# Side-chain changes in a minibinder against an Imm51 family immunity protein

The target was a bacterial Imm51 family immunity protein.

Target sequence: MTKEEMNFEESIKPFELRDGSVCLDLVCSDYLHDVFNTRADEYFQGSGYDWNSLAKVFLKEKRPELSEKMTFDSEGDLFCVRSDDENALKAFIIDFKKACDNRTLILDLFSRAVDEFEI

Starting binder sequence: SKKEIKKEILKIVMEANEEQLEKIAEVLEEELKKLGFDDLAKFLKELLKKGDYKKAFKIILKLGFWYIEKYFKGEKAEEIMEELLNKIKEKVKQ

Structure prediction before any mutation:
């Protein structure tokens, strides 16, 4: 693993880059749990399905050109986004991670998330 | 796979008529209680009283799949979901 690859993988933690995907293990992580709790009365609990809702509003509003290149492969215990376009996948997770770390921005984005539970 | 089992359960629920949904609710309540998710089983009953059955079932399935995957992991979660699917299939055939 190159120096550049290690720096990139650290920069997107807690998300993990896999071959063709970026994932977050929800059994071991409480990342943004407090954000999802702001709408607990609407049955958001921070599952992989709820992370899909957040990522979809991010894509729609901030990176709509990437939306068609992303495929969601989440489970209840795993948020997972796949793409055949590695550059698009990396662009997505760089900007999504930045949004997730911006408290005001992510709360605002999440306020417009729709619970579109689909498998 | 777990994903295919979950898709089939959701498909059966979304295509079910009201009589079939009542039977599915009985199965879900029993299975959730067996798994130790009594609060979720009670919540299903409360949601069904409000009359939007398809919405109630989508909420309960989303929460149930999350709880099963979080607490039972891997092959066990898949076994639980497959057993649930089979019981739903048998119940709606009656």
């Amino acid at each position: 693993m190159t120096k550049e690859e290690m720096n990139f993988e650290e920069s997107i933690k807690p998300f993990e880059l896999r071959d063709g995907s970026v994932c977050l293990d929800l059994v071991c992580s409480d990342y943004l749990h407090d954000v999802f709790n702001t709408r607990a009365d609407e049955y958001f609990q921070g599952s992989g399905y709820d992370w899909n809702s957040l990522a979809k509003v991010f894509l729609k509003e901030k990176r709509p050109e990437l939306s068609e290149k992303m495929t969601f492969d989440s489970e209840g215990d795993l948020f997972c986004v796949r793409s055949d376009d590695e550059n698009a996948l990396k662009a997505f997770i760089i900007d999504f991670k930045k949004a997730c770390d911006n408290r005001t921005l992510i709360l605002d984005l999440f306020s417009r998330a729709v619970d579109e539970f689909e498998i | 796979s777990k994903k295919e089992i979950k898709k089939e359960i959701l498909k059966i629920v979304m295509e079910a008529n009201e009589e079939q949904l009542e039977k599915i609710a009985e199965v879900l309540e029993e299975e959730l209680k067996k798994l130790g998710f009594d609060d979720l089983a009670k919540f299903l009953k409360e949601l069904l009283k409000k009359g939007d059955y398809k919405k109630a079932f989508k909420i309960i399935l989303k929460l149930g799949f999350w709880y099963i995957e979080k607490y039972f992991k891997g092959e066990k979660a898949e076994e639980i979901m497959e057993e649930l699917l089979n019981k739903i299939k048998e119940k709606v055939k009656q």

All structures and outcomes described here were computed, and none was measured.

## Round 1

Leu10→Ile/Phe65→Tyr raised predicted affinity over the starting design and became the baseline. The starting binder had no reliably modelled position on the target. In the variant, Ile10 of helix 1 lay against target Phe117 and Ile119, and Tyr65 of helix 4 also met Phe117. Branched and aromatic side chains plausibly suited this hydrophobic C-terminal stretch, although neither change was tested alone.

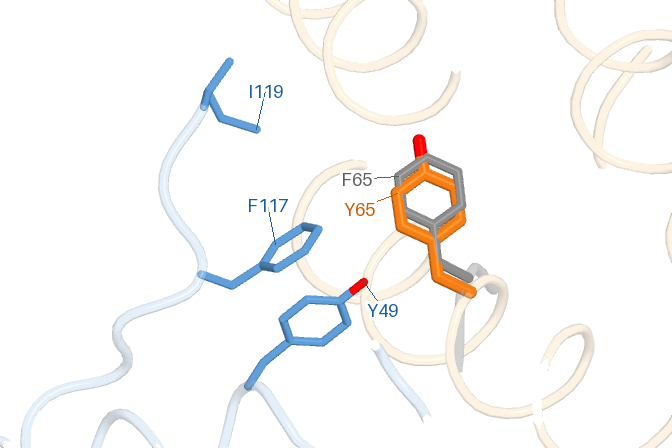
Phe65→Tyr, with the old side chain in gray, the new one in orange, and target Tyr49, Phe117 and Ile119 in blue. The close-ups each come from a single predicted structure, whose polar contacts are dashed; some don't hold up in repeat predictions, and the text doesn't count them.

## Round 2

With Lys2→Tyr/Glu69→Lys, predicted affinity fell sharply, and the baseline was kept. Binder Lys2, in helix 1, had grazed target Glu75. Binder Glu69, in helix 4, had hydrogen-bonded to the backbone of target Gly76 and Asp77, despite the negative charges nearby. The variant could not be placed reliably, and either change might have been responsible.

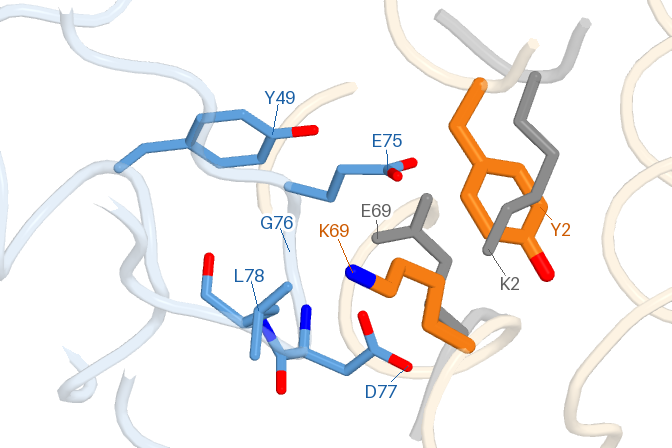
Lys2→Tyr/Glu69→Lys, superimposed on the baseline pose near target Tyr49, Glu75, Gly76 and Asp77.

## Round 3

Lys2→Gln alone gave a large predicted loss and was discarded. The binder no longer had a well-defined binding mode. A positive charge near target Glu75 may have mattered, but the lysine's marginal contact did not explain so large an effect.

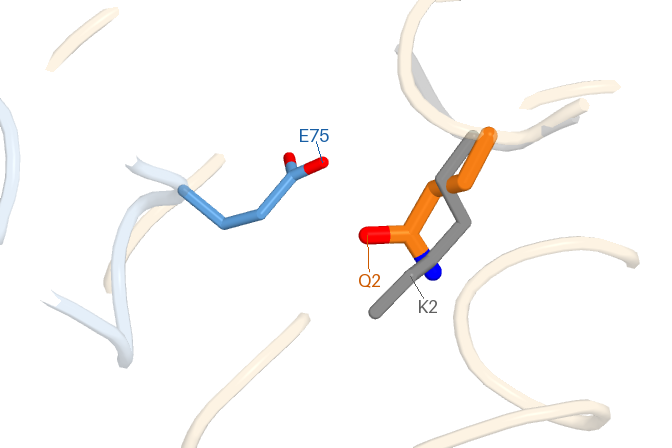
Lys2→Gln beside target Glu75.

## Round 4

Leu47→Phe/Glu69→Asp was expected to reduce affinity and was not retained. Binder Leu47, in helix 3, had only brushed target Tyr43, and the variant's placement was uncertain. The shorter aspartate may have reached the target backbone less comfortably, but its effect could not be separated from that of the bulkier phenylalanine.

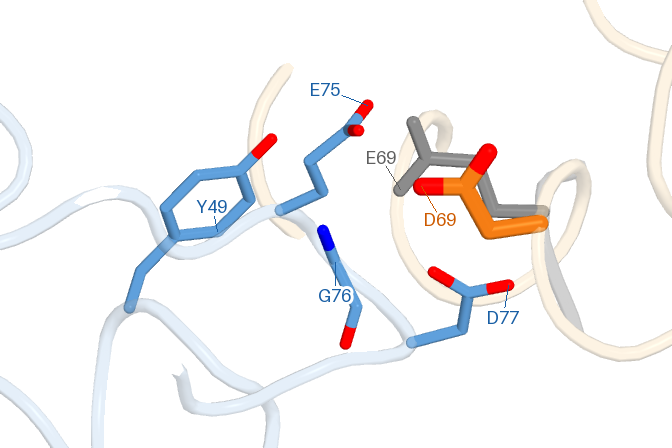
Glu69→Asp, overlaid on the baseline pose with target Tyr49, Glu75, Gly76 and Asp77.

## Round 5

Met14→Lys, in helix 1, produced a large predicted gain and was carried forward. Methionine had scarcely reached target Ile119, whereas lysine rested against it, presumably through its hydrocarbon stem.

The binder also shifted. Its Lys3 gained a hydrogen bond to the backbone of target Phe72. Its Lys6 left target Tyr49 and Glu75 to form a salt bridge with Glu116 and lie against Phe117, while its Lys62 lost packing with Tyr49. The gain may therefore have reflected the rearrangement as much as the local contact.

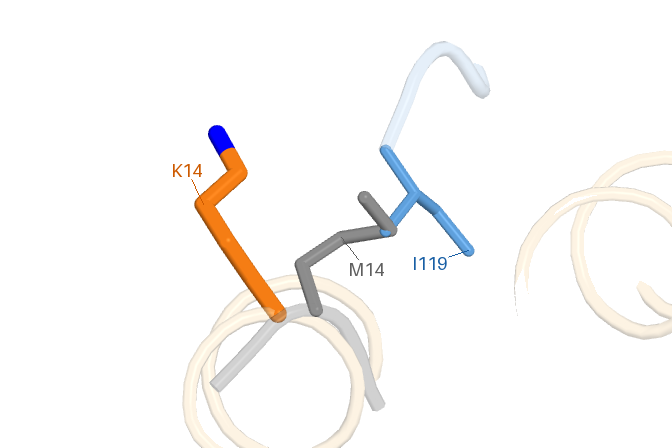
Met14→Lys beside target Ile119, with the earlier binder superimposed on the new pose.

## Round 6

After Trp66→Val, predicted affinity rose, and the change joined the baseline. At this helix 4 position, tryptophan had leaned on target Gly76, whereas valine met target Tyr49. A compact hydrophobic group may have fitted better beside the tyrosine than the large indole ring.

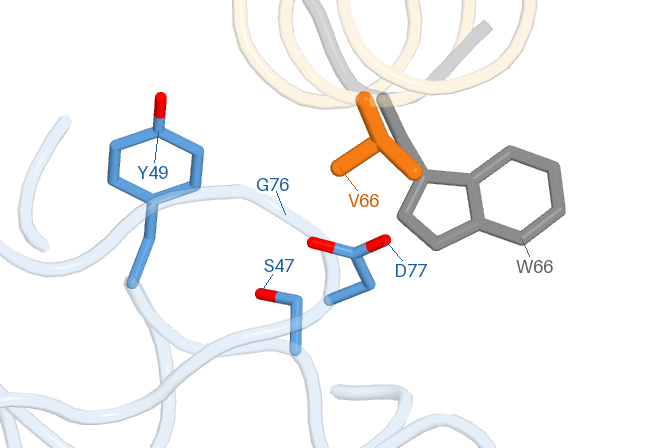
Trp66→Val among target Ser47, Tyr49, Gly76 and Asp77.

## Round 7

For Lys58→Met/Lys62→Leu/Tyr65→Phe, all in helix 4, predicted affinity was far lower, so the baseline stood. Binder Lys58 had lain along the target's last three residues, forming a salt bridge with Glu118. Binder Lys62 had paired with target Asp50 and Asp115 and hydrogen-bonded to the Tyr43 backbone, while binder Tyr65 had contacted target Tyr49 and Phe117.

No dependable arrangement emerged for the variant. Nonpolar replacements could not supply those polar bonds, which plausibly contributed, although no single change was isolated.

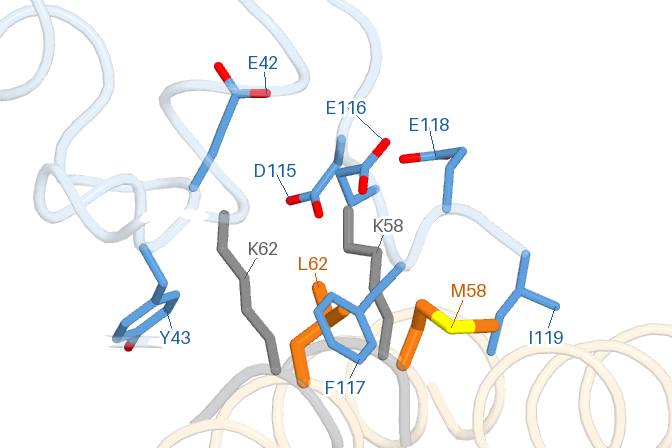
Lys58→Met/Lys62→Leu, overlaid on the baseline pose near target Tyr43, Asp115, Phe117 and Glu118.

## Round 8

Glu82→Gln left predicted affinity essentially unchanged and was not adopted. Neither side chain at this helix 5 position made a persistent contact with the target, consistent with its charge mattering little.

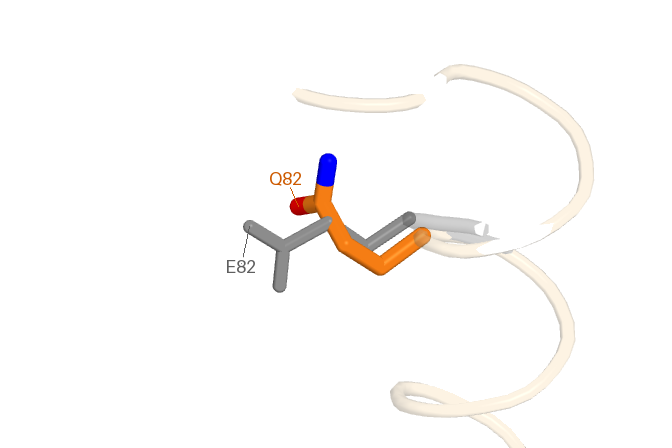
Glu82→Gln, with no target residue close enough to be drawn.

## Round 9

Ala77→Lys, in helix 5, was expected to reduce affinity greatly and was dropped. Alanine had made no lasting contact, whereas lysine formed a salt bridge with target Glu75. Elsewhere, binder Lys6 gained packing with target Tyr49, as did binder Lys62 and Leu63 with target Tyr43. However, binder Ile10 and Val66 lost their packing with target Ile119 and Tyr49, respectively. The added charge pair may have come at the expense of more valuable hydrophobic contacts.

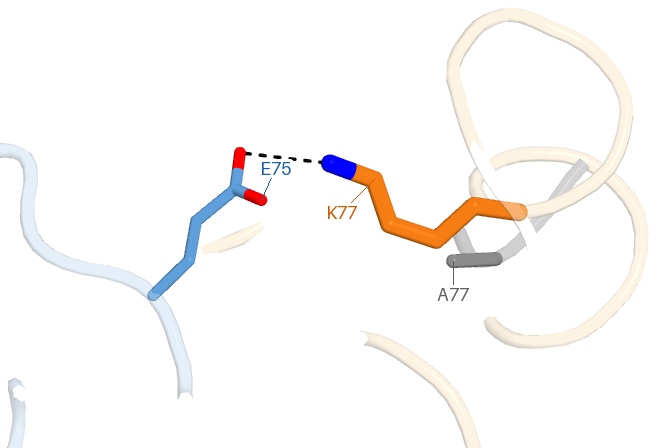
Ala77→Lys beside target Glu75.

## Round 10

Ile10→Lys/Lys14→Leu/Glu69→Leu brought a large predicted loss, leaving the baseline in place. Binder Ile10 and Lys14 had both contacted target Ile119, and binder Glu69 had hydrogen-bonded to target Tyr49 and the Gly76 backbone. The variant could not be positioned with confidence. Placing a charge against the hydrophobic tail and removing a hydrogen-bond acceptor were both plausible causes.

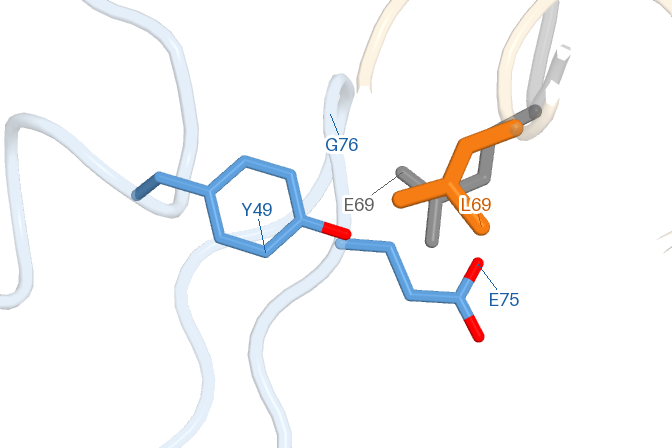
Glu69→Leu, superimposed on the baseline pose with target Tyr49, Glu75 and Gly76.

## Round 11

With Lys54→Arg/Phe57→Tyr, in helix 4, predicted affinity fell, and neither change was kept. Binder Lys54 had rested against target Ile119, which arginine only skimmed. Both aromatic residues at position 57 made marginal contact with Ile119. Looser packing at the target's terminus was a possible explanation, though a cost from the added hydroxyl could not be excluded.

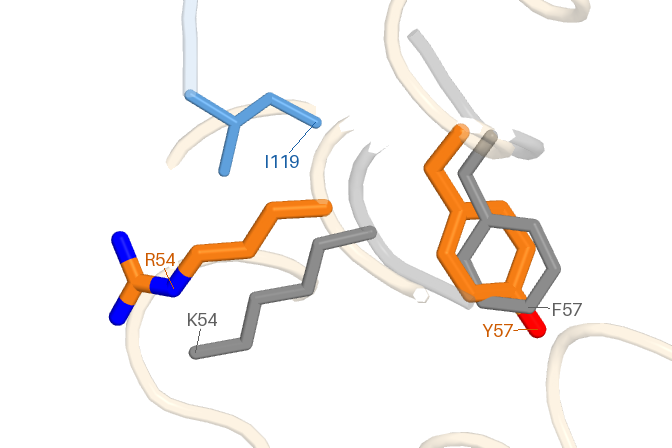
Lys54→Arg/Phe57→Tyr near target Ile119.

## Round 12

Lys2→Arg/Lys3→Arg/Phe57→Tyr had lower predicted affinity than the baseline and was set aside. In helix 1, Arg2 preserved the salt bridge with target Glu75 and added packing. Binder Arg3 kept the hydrogen bond to the backbone of target Phe72 but lost the salt bridge with Asp73, and binder Tyr57 remained peripheral. The missing bridge may have contributed to the loss, which occurred even though binder Glu69 no longer lay near the like charge of target Glu75.

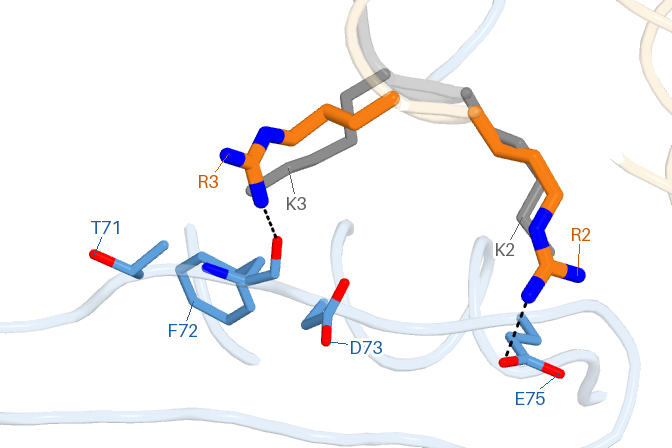
Lys2→Arg/Lys3→Arg alongside target Thr71, Phe72, Asp73 and Glu75.

## Round 13

Glu69→Asp on its own gave a predicted loss, so glutamate stayed. Aspartate retained the hydrogen bonds to target Tyr49 and the Gly76 backbone and remained near Glu75, but exchanged packing against Tyr49 for Gly76. New contacts from binder Lys58 to target Asp115, and from binder Lys62 to target Glu42 and Tyr43, did not compensate. With charge conserved, the result suggested that glutamate's extra methylene helped it lie against the tyrosine.

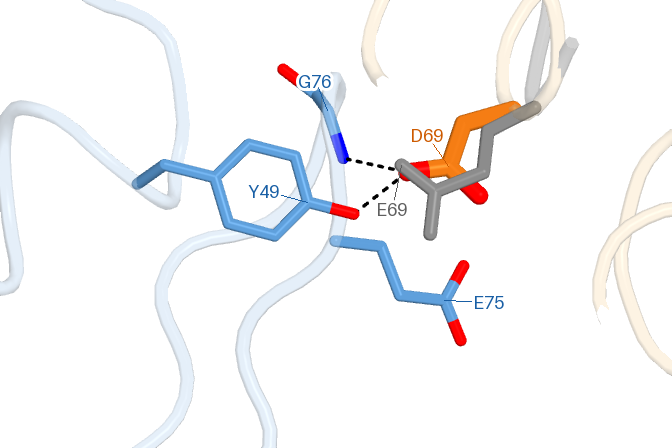
Glu69→Asp with target Tyr49, Glu75 and Gly76.

## Round 14

After Lys6→Arg/Lys54→Arg/Lys58→Arg, predicted affinity fell steeply, and the baseline was retained. Binder residue 6 turned from target Glu116 and Phe117 toward Tyr49 and the Ser74 backbone. Binder Arg58 kept target Phe117 but lost Glu118 and Ile119. Binder Ile10 also lost its packing with Ile119, although Arg54 maintained its own, and binder Lys70 newly met target Asp77. A poorer fit around the target's tail probably contributed, despite the unchanged charges.

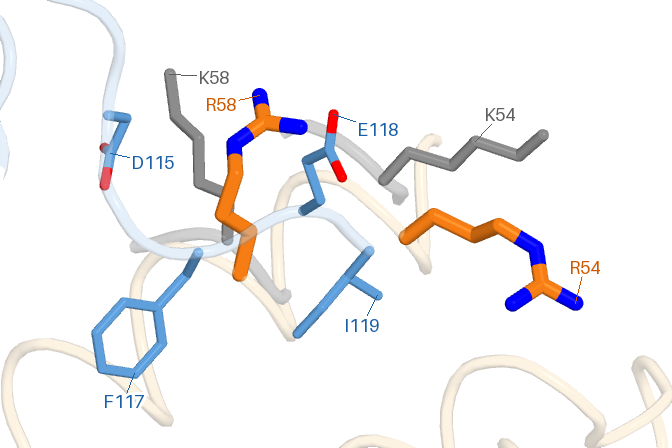
Lys54→Arg/Lys58→Arg near target Asp115, Phe117, Glu118 and Ile119.

## Round 15

Lys6→Gln/Leu32→Ala/Lys58→Gln was expected to enhance affinity and became the baseline. Binder Gln6 gave up the bonds to target Glu116, hydrogen-bonded to Tyr49 and stayed against Phe117. Binder Gln58 lost the salt bridge with target Glu118 but lay along Asp115, Phe117, Glu118 and Ile119, hydrogen-bonding to the Ile119 backbone. Position 32, in helix 2, had no stable target contact before or after.

Elsewhere, binder Lys62 regained packing with target Tyr49, while binder Leu61 lost it with target Phe117. Well-placed neutral amides apparently could replace these salt bridges, although the gain belonged to the three changes together.

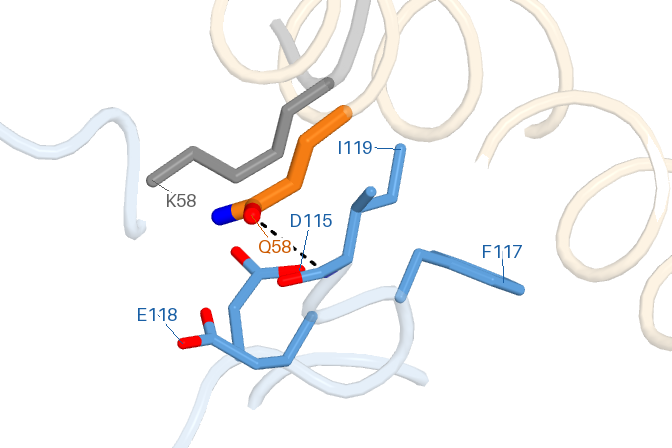
Lys58→Gln alongside target Asp115, Phe117, Glu118 and Ile119.

## Round 16

Leu47→Asp resulted in a large predicted loss and was rejected. The faint contact with target Tyr43 disappeared. Binder Gln6 and Ile10 also lost packing with target Phe117 and Ile119, respectively, and binder Gln58 lost its hydrogen bond to the Ile119 backbone. These indirect effects suggested that a charge in place of leucine disturbed the arrangement of the binder's helices.

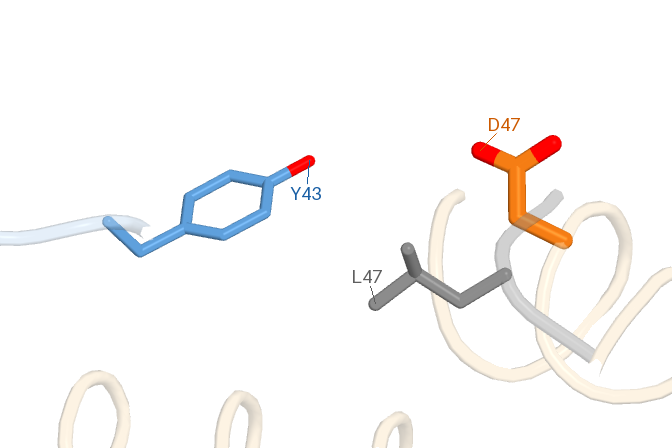
Leu47→Asp near target Tyr43.

## Final design and predicted preferences

The best design came from round 15, with predicted affinity far higher than at the start and a confidently modelled interface. It carried Lys6→Gln/Leu10→Ile/Met14→Lys/Leu32→Ala/Lys58→Gln/Phe65→Tyr/Trp66→Val.

Final binder sequence: SKKEIQKEIIKIVKEANEEQLEKIAEVLEEEAKKLGFDDLAKFLKELLKKGDYKKAFQIILKLGYVYIEKYFKGEKAEEIMEELLNKIKEKVKQ

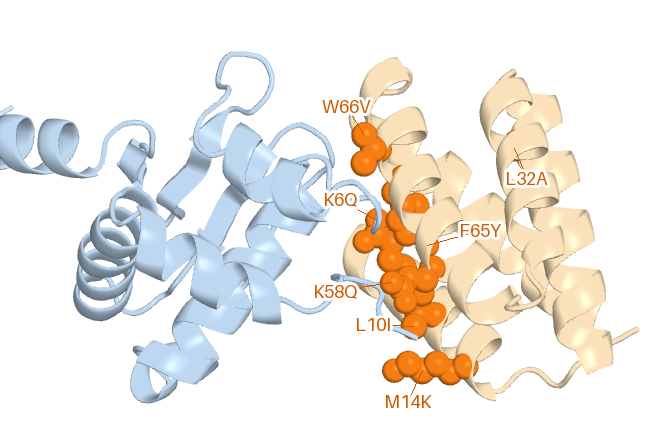
The final complex, with the target in pale blue, the binder in pale orange, and side chains differing from the start as orange spheres.

The predictions favored a binder whose helices 1 and 4 enclosed the target's Phe117 and Ile119. This packing came from hydrophobic Ile10 and Val13, aromatic Tyr65, the long side chains of Lys14 and Lys54, and the hydrogen-bonding Gln6 and Gln58. Beside target Tyr49, they favored a compact valine at binder position 66 and the full length of glutamate at 69. Binder Phe43 and Ile59, never varied, covered target Tyr43. Lysines at binder positions 2, 3 and 62 complemented the target's acids, pairing respectively with Glu75, with Asp73, and with both Asp50 and Asp115.

The predictions disfavored neutralizing binder Lys2, shortening Glu69, and introducing aspartate at 47 or lysine at 77. Combinations that replaced interface lysines with arginines or nonpolar residues also fared poorly. Overall, they favored preserving the fit around target Tyr49, Phe117 and Ile119 over simply adding salt bridges.